# A nanobody against an S100-A1-like protein

Target, the S100-A1-like protein of Pantherophis guttatus: MPRQLERAMEIIINVFHQYSSKGGDKDKLSKKELKELLQKELGLETQKYPEGVDKIMRDLDQNGDGQVSFQEFVNLAVTVLITRNPSFSEET

Starting nanobody: QVQLQESGGGLVQAGGSLRLSCVASGRTSDFDTDVWFRQAPGKERKFVAAIIWGFLMYAESVKGRFTISRDNAKNTVHLQMNSLKPEDTAVYYCHSRKRGGLRNYWGKGTQVTVSS

Backbone model:
Amino acid sequence: MPRQLERAMEIIINVFHQYSSKGGDKDKLSKKELKELLQKELGLETQKYPEGVDKIMRDLDQNGDGQVSFQEFVNLAVTVLITRNPSFSEET
Amino acid sequence: QVQLQESGGGLVQAGGSLRLSCVASGRTSDFDTDVWFRQAPGKERKFVAAIIWGFLMYAESVKGRFTISRDNAKNTVHLQMNSLKPEDTAVYYCHSRKRGGLRNYWGKGTQVTVSS
Repeated sequence: MPRQLERAMEIIINVFHQYSSKGGDKDKLSKKELKELLQKELGLETQKYPEGVDKIMRDLDQNGDGQVSFQEFVNLAVTVLITRNPSFSEET
Repeated sequence: QVQLQESGGGLVQAGGSLRLSCVASGRTSDFDTDVWFRQAPGKERKFVAAIIWGFLMYAESVKGRFTISRDNAKNTVHLQMNSLKPEDTAVYYCHSRKRGGLRNYWGKGTQVTVSS
């Protein structure tokens, strides 16, 4: 039996692959796939912003292929979680 | 050193509007998150709105009424608050984080009071 944390990790992987498998590299997210995932699964809005998602994609895209790896996606997801809970925002 | 300073708070009647600003001196390009929190008297600090990597997120209680935005040229984050209600009364804090979450910066807060 998978432990509770292992089940949670499997869900995260499955959600990632639901969007990454639609085209291109099936193990990475395109800009369109990332936007769709964040809106549908995390409730984020993609309203116009001066820096834009394109700048963020370029900063995340370590190999220049225009796609987001699973690790980069997890980092963003953790940031969303932390942002909603001020107890994780302790002063240093 | 990064310092945040809020402004734009005050007293307003229910149904009114206010625009909060948070000026960040010393902000660098490795900042990826800007947040507004609020704290009512005797209550815990609560999330209001955020810009994360250019994506926008709102607490359900303010969605449709509040708008967060950033003016990079002025290093300023704004919170436009429309259709204000007495339950929006709180001290509003701006908060910014560098990529990776290791450095956290808070303003001193600005009071918003909404009378009925």

The site spanned target helices carrying L38, V53, I56, L76, V80 and T83, the loop around L44, and the tail from N85 onward. The binder's CDR2 covered the largely hydrophobic portion, while CDR3 reached target D59 and S89. Numbering is sequential along each chain, and every replacement is in the binder. All structures and binding outcomes were computed, and none was measured.

## 1. H95→D

With H95→D in CDR3, the modelled interface improved. Histidine had rested against target S89, whereas aspartate made no stable contact. The binder shifted, bringing framework F37 and R45 against target R84 and P86, so the benefit may have come from repositioning. This mutant became the running best.

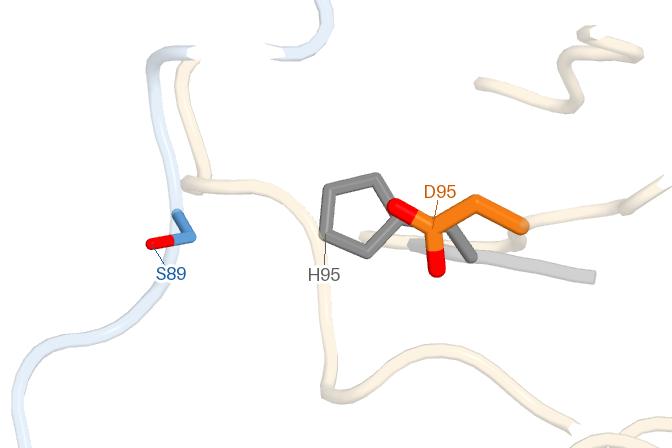
H95→D beside target S89, with the old side chain gray, the new one orange and target residues blue. Here and below, any dashes link polar atoms that lie close in one sampled model; the text follows the consensus of the predictions, so the two can differ.

## 2. M57→V, G100→Q

Pairing M57→V in CDR2 with G100→Q in CDR3 was predicted to weaken binding. The shorter valine kept target L44 and R84 but lost V80, and glutamine found no lasting partner. Either replacement could have been responsible, and neither was kept.

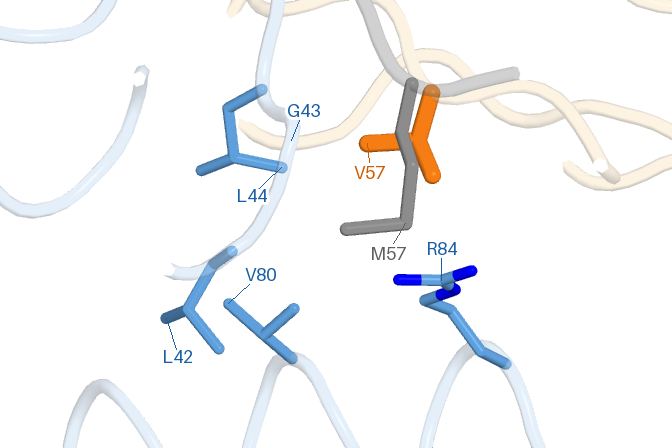
M57→V among target L44, V80 and R84.

## 3. I52→T, M57→K, R103→L

I52→T and M57→K in CDR2, with R103→L in CDR3, were predicted to impair binding severely. No reliable pose emerged. I52 had packed against target T83 and M57 against L44, V80 and R84, while R103 had bonded backbone to backbone with the tail. Lysine's charge near target R84 was one possible liability.

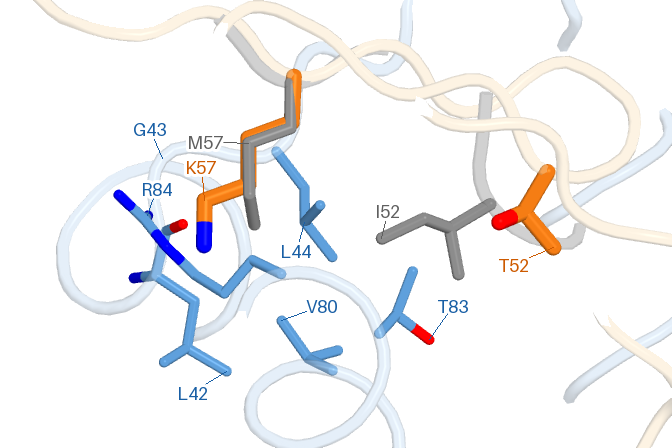
M57→K and I52→T near target L44, V80, T83 and R84, with the mutant overlaid on the earlier pose.

## 4. G54→F, F55→H

The modelled interface deteriorated sharply under G54→F and F55→H in CDR2. F55 had occupied a pocket lined by target L38, L44, V53 and I56, and G54 had grazed Y49. Polar histidine may have suited that pocket poorly, or the added ring may have crowded the loop, but the pose was too uncertain to tell.

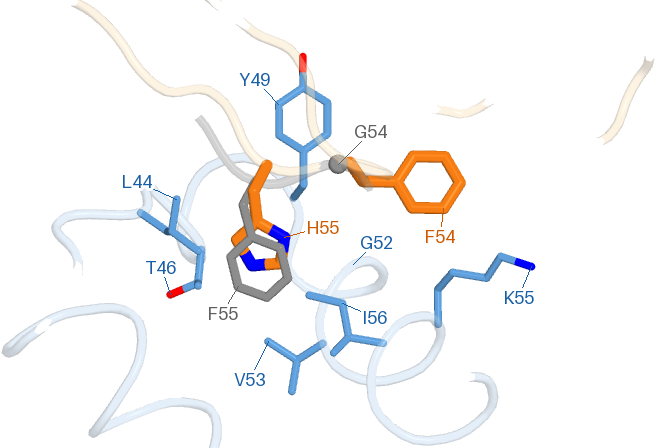
F55→H and G54→F near target L44, Y49, V53 and I56.

## 5. F55→R, R103→L

F55→R with R103→L was predicted to weaken binding greatly, and the mutant could not be placed with confidence. Burying a charge in the pocket F55 had filled would probably be costly, although the loss of R103 beside the target's tail may also have contributed.

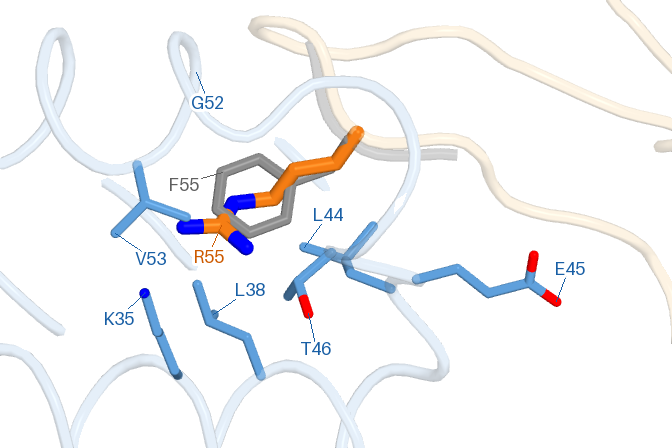
F55→R near target L38, L44 and V53, with the mutant superposed on the earlier pose.

## 6. V35→M, F55→L, G101→S

A large predicted loss of binding followed V35→M in CDR1, F55→L and G101→S in CDR3. V35 and G101 had only brushed target T83 and I82, respectively, and leucine preserved the hydrophobic character of position 55. Without a dependable pose, the contacts offered no explanation.

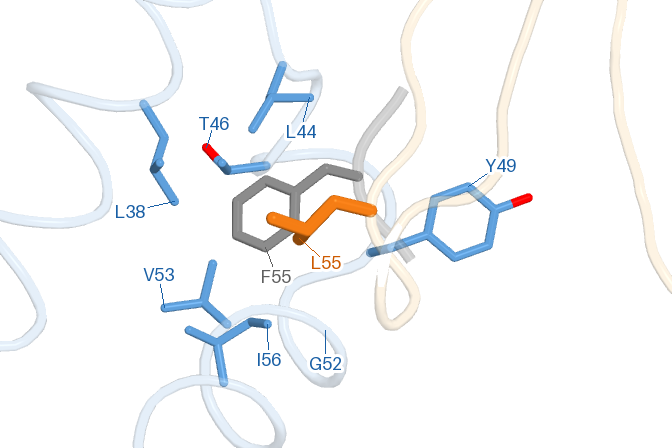
F55→L near target L38, L44, V53 and I56.

## 7. G54→K, G101→V

G54→K and G101→V were predicted to impair binding, and again left the pose uncertain. The glycines had made only glancing contact with target Y49 and I82, so their value may have lain in their small size or backbone freedom.

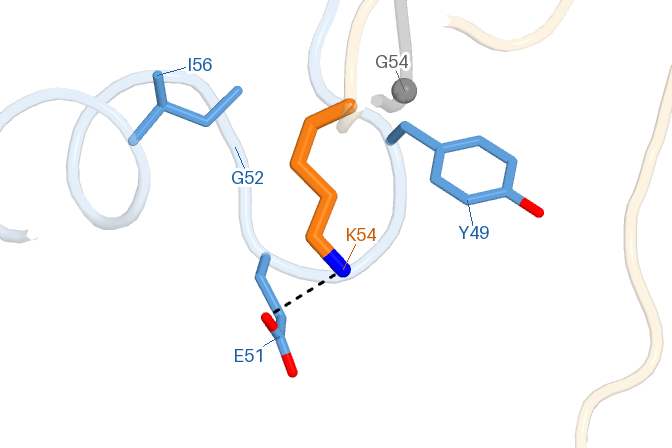
G54→K near target Y49, E51, G52 and I56.

## 8. M57→S, G100→W

M57→S together with G100→W was predicted to strengthen binding. Serine traded methionine's packing for a hydrogen bond to target R84. Tryptophan covered target N75, L76 and T79, where glycine had hardly reached the helix. Binder R103 also gained hydrogen bonds to the backbone of target I82 and N85. Both replacements were plausible contributors, and both entered the running best.

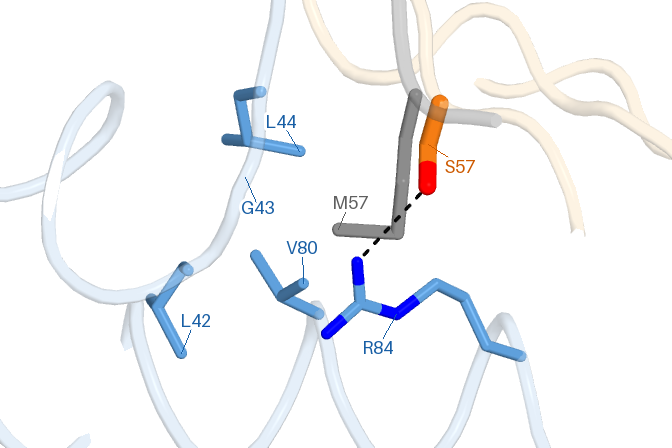
M57→S among target L44, V80 and R84.

## 9. L56→T, L102→I, R103→L

With L56→T in CDR2 and L102→I and R103→L in CDR3, the modelled interface deteriorated. Threonine kept the backbone bond to target E45 and added another hydrogen bond to it. However, position 102 left target E90, and leucine could not reproduce R103's bonds to I82 and N85. The loosened hold on the tail probably outweighed the gain.

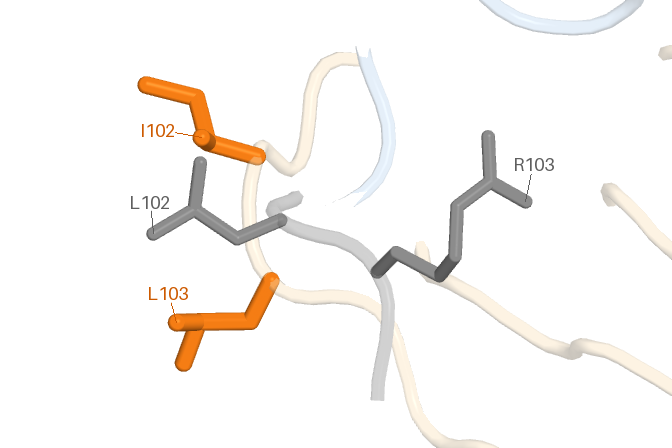
R103→L and L102→I, with the old binder overlaid on the new pose and no target residue close enough to draw.

## 10. W53→G

On its own, W53→G in CDR2 was predicted to weaken binding. Tryptophan had lain across target I56, L76, T79 and V80, and glycine held none of them. In this setting, the uncovered hydrophobic surface likely accounted for the loss, and W53 stayed.

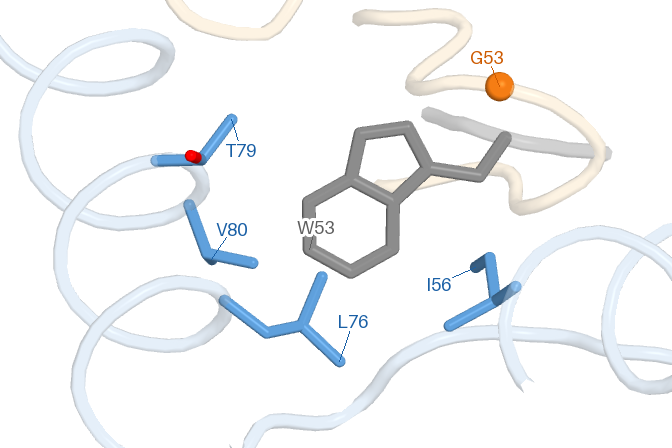
W53→G facing target I56, L76, T79 and V80.

## 11. S57→A, W100→F, R103→D

S57→A, W100→F and R103→D were together predicted to impair binding. Alanine lacked the hydroxyl to bond with target R84. Phenylalanine kept target L76 and reached L60 but gave up N75 and T79, while aspartate lost R103's hydrogen bonds. No single loss could be blamed.

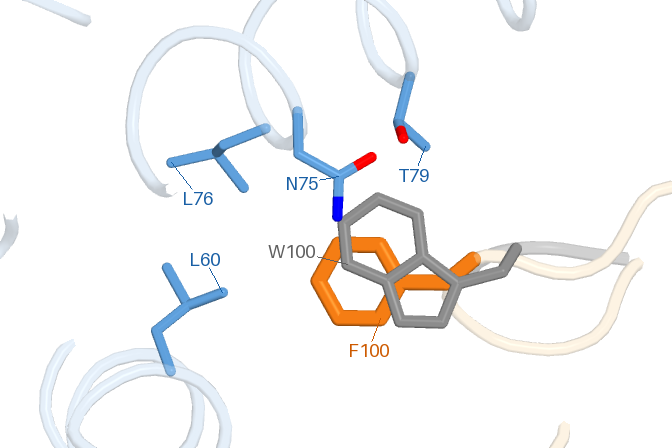
W100→F near target L60, N75, L76 and T79.

## 12. Y105→N

Y105→N in CDR3 left the modelled interface about as good as before. Tyrosine had leaned on target E91 and T92, whereas asparagine only skimmed E90 and E91. Packing at the tail's tip apparently mattered little, and the running best stood.

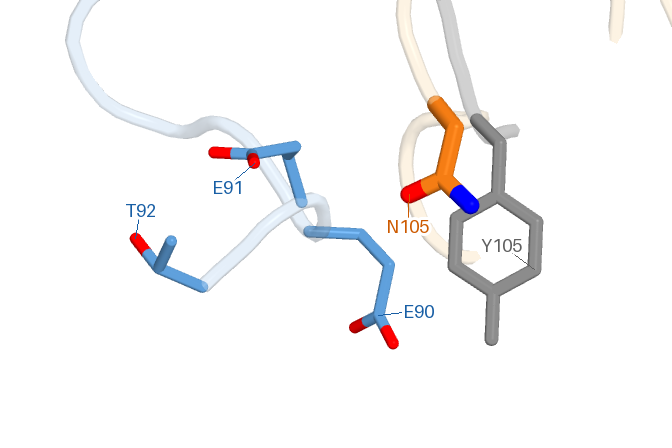
Y105→N beside target E90, E91 and T92.

## 13. I52→L

Predicted binding was essentially unchanged by I52→L. Leucine met target V80 and T83 just as isoleucine had, suggesting that either shape fitted. Binder R103 lost its bonds to target I82 and N85 without evident cost, so these were not indispensable. I52 was retained.

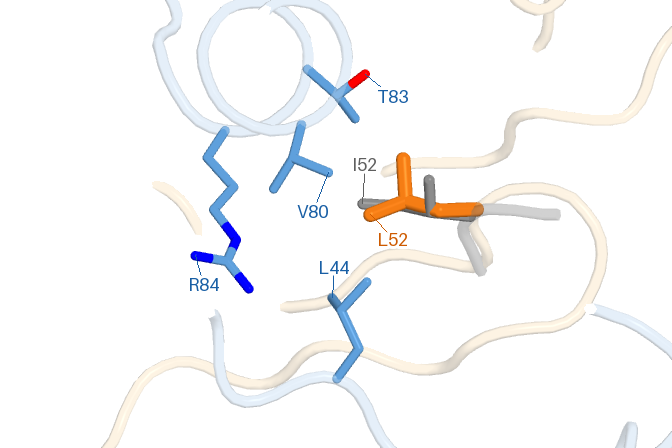
I52→L near target V80 and T83.

## 14. T33→I, I51→Y, F55→L

The modelled interface improved with T33→I in CDR1 and I51→Y and F55→L in CDR2. Isoleucine maintained the contact with target T83, and tyrosine just reached target K55, which also formed a salt bridge with binder D32. Leucine kept target L44 and V53 and exchanged L38 for T46, G52 and I56. The pocket thus accepted leucine here, unlike in mutant 6, which had a different background and accompanying replacements. All three were carried forward.

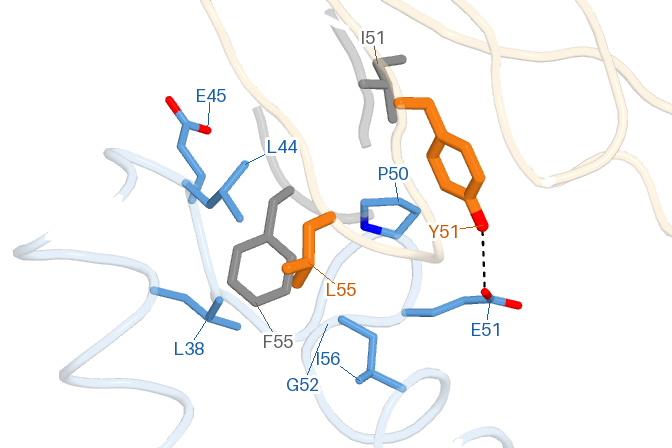
F55→L and I51→Y near target L38, L44, G52 and I56.

## 15. W53→G, N104→G

Combining W53→G with N104→G in CDR3 was predicted to strengthen binding. Tryptophan's broad packing and its hydrogen bond to target D59 disappeared, but binder L55 gained target L38 and L76, and Y51 settled against target Y49. G104 formed backbone bonds with target F88 and E90, where asparagine had made no lasting contact. Unlike in mutant 10, the space vacated by W53 may have let the altered CDR2 seat more deeply, although N104→G could have supplied the benefit. This became the running best.

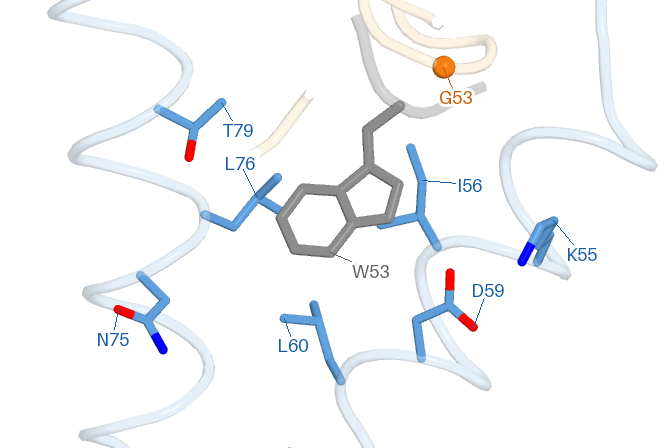
W53→G near target I56, D59, L60 and L76.

## 16. G53→F, R99→G

The modelled interface deteriorated after G53→F and, in CDR3, R99→G. Phenylalanine packed against target K55 and I56, but binder L55 drew away from target L38 and L76. Glycine also removed the salt bridge to target D59. Crowding, the lost charge pair or both may have been the cause.

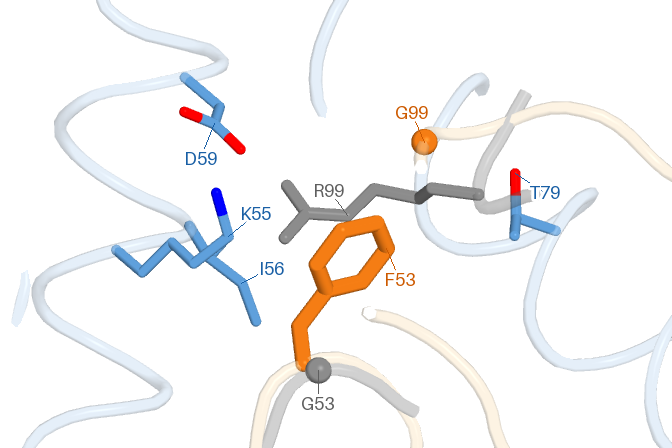
G53→F and R99→G near target K55, I56, D59 and T79.

## 17. S29→D, D95→H

S29→D in CDR1 and D95→H were predicted to weaken binding. Neither residue at position 29 held the target. D95 had by now gained a hydrogen bond to target S89, which histidine reduced to packing, and binder Y51 and L56 both lost target Y49. This agreed with the preference for aspartate in mutant 1, though an effect of S29→D could not be excluded.

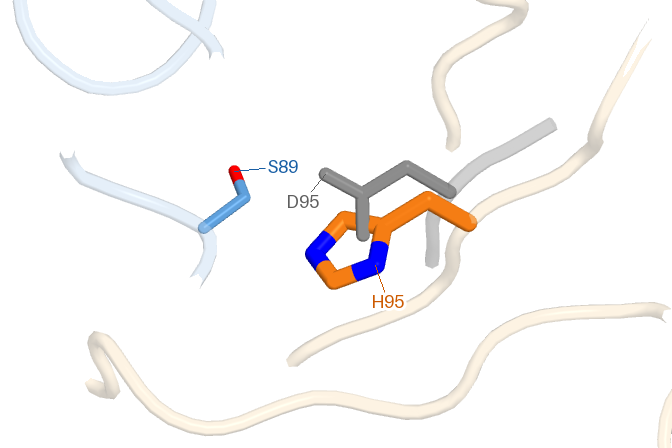
D95→H beside target S89.

## The resulting design and what the target wants

Mutant 15 was the best overall, with a confidently modelled interface and predicted binding far stronger than at the start. It carried T33→I, I51→Y, W53→G, F55→L, M57→S, H95→D, G100→W and N104→G.

Its sequence: QVQLQESGGGLVQAGGSLRLSCVASGRTSDFDIDVWFRQAPGKERKFVAAYIGGLLSYAESVKGRFTISRDNAKNTVHLQMNSLKPEDTAVYYCDSRKRWGLRGYWGKGTQVTVSS

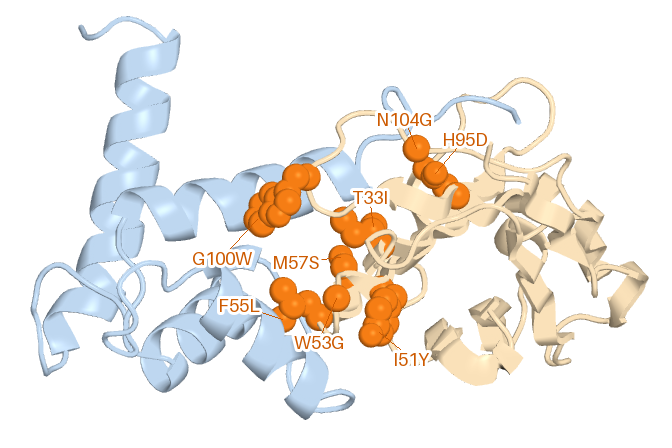
The whole final complex, with the target pale blue, the binder pale orange and side chains that differ from the start as orange spheres.

Around the target's helices, the predictions favored leucine or phenylalanine at binder position 55 for the pocket by L38 and I56, and isoleucine or leucine at 52 against V80 and T83. The best design also placed W100 on target N75, with S57 bonding to target R84 and R99 pairing with target D59. Position 53 depended on context: tryptophan was preferred earlier, while glycine worked alongside Y51, L55 and G104.

Along the target's tail, the predictions favored hydrogen bonding: binder D95 and R97 to S89, R103 to S87 with a salt bridge to E90, and the backbones of G104 and W106 to the stretch from F88 to T92. The ring at binder position 105 appeared dispensable.

The predictions argued against polar or charged residues at binder position 55, side chains at 54 or 101, and removing R99 or R103. Each was tried only alongside other replacements, so these remain cautions rather than isolated effects.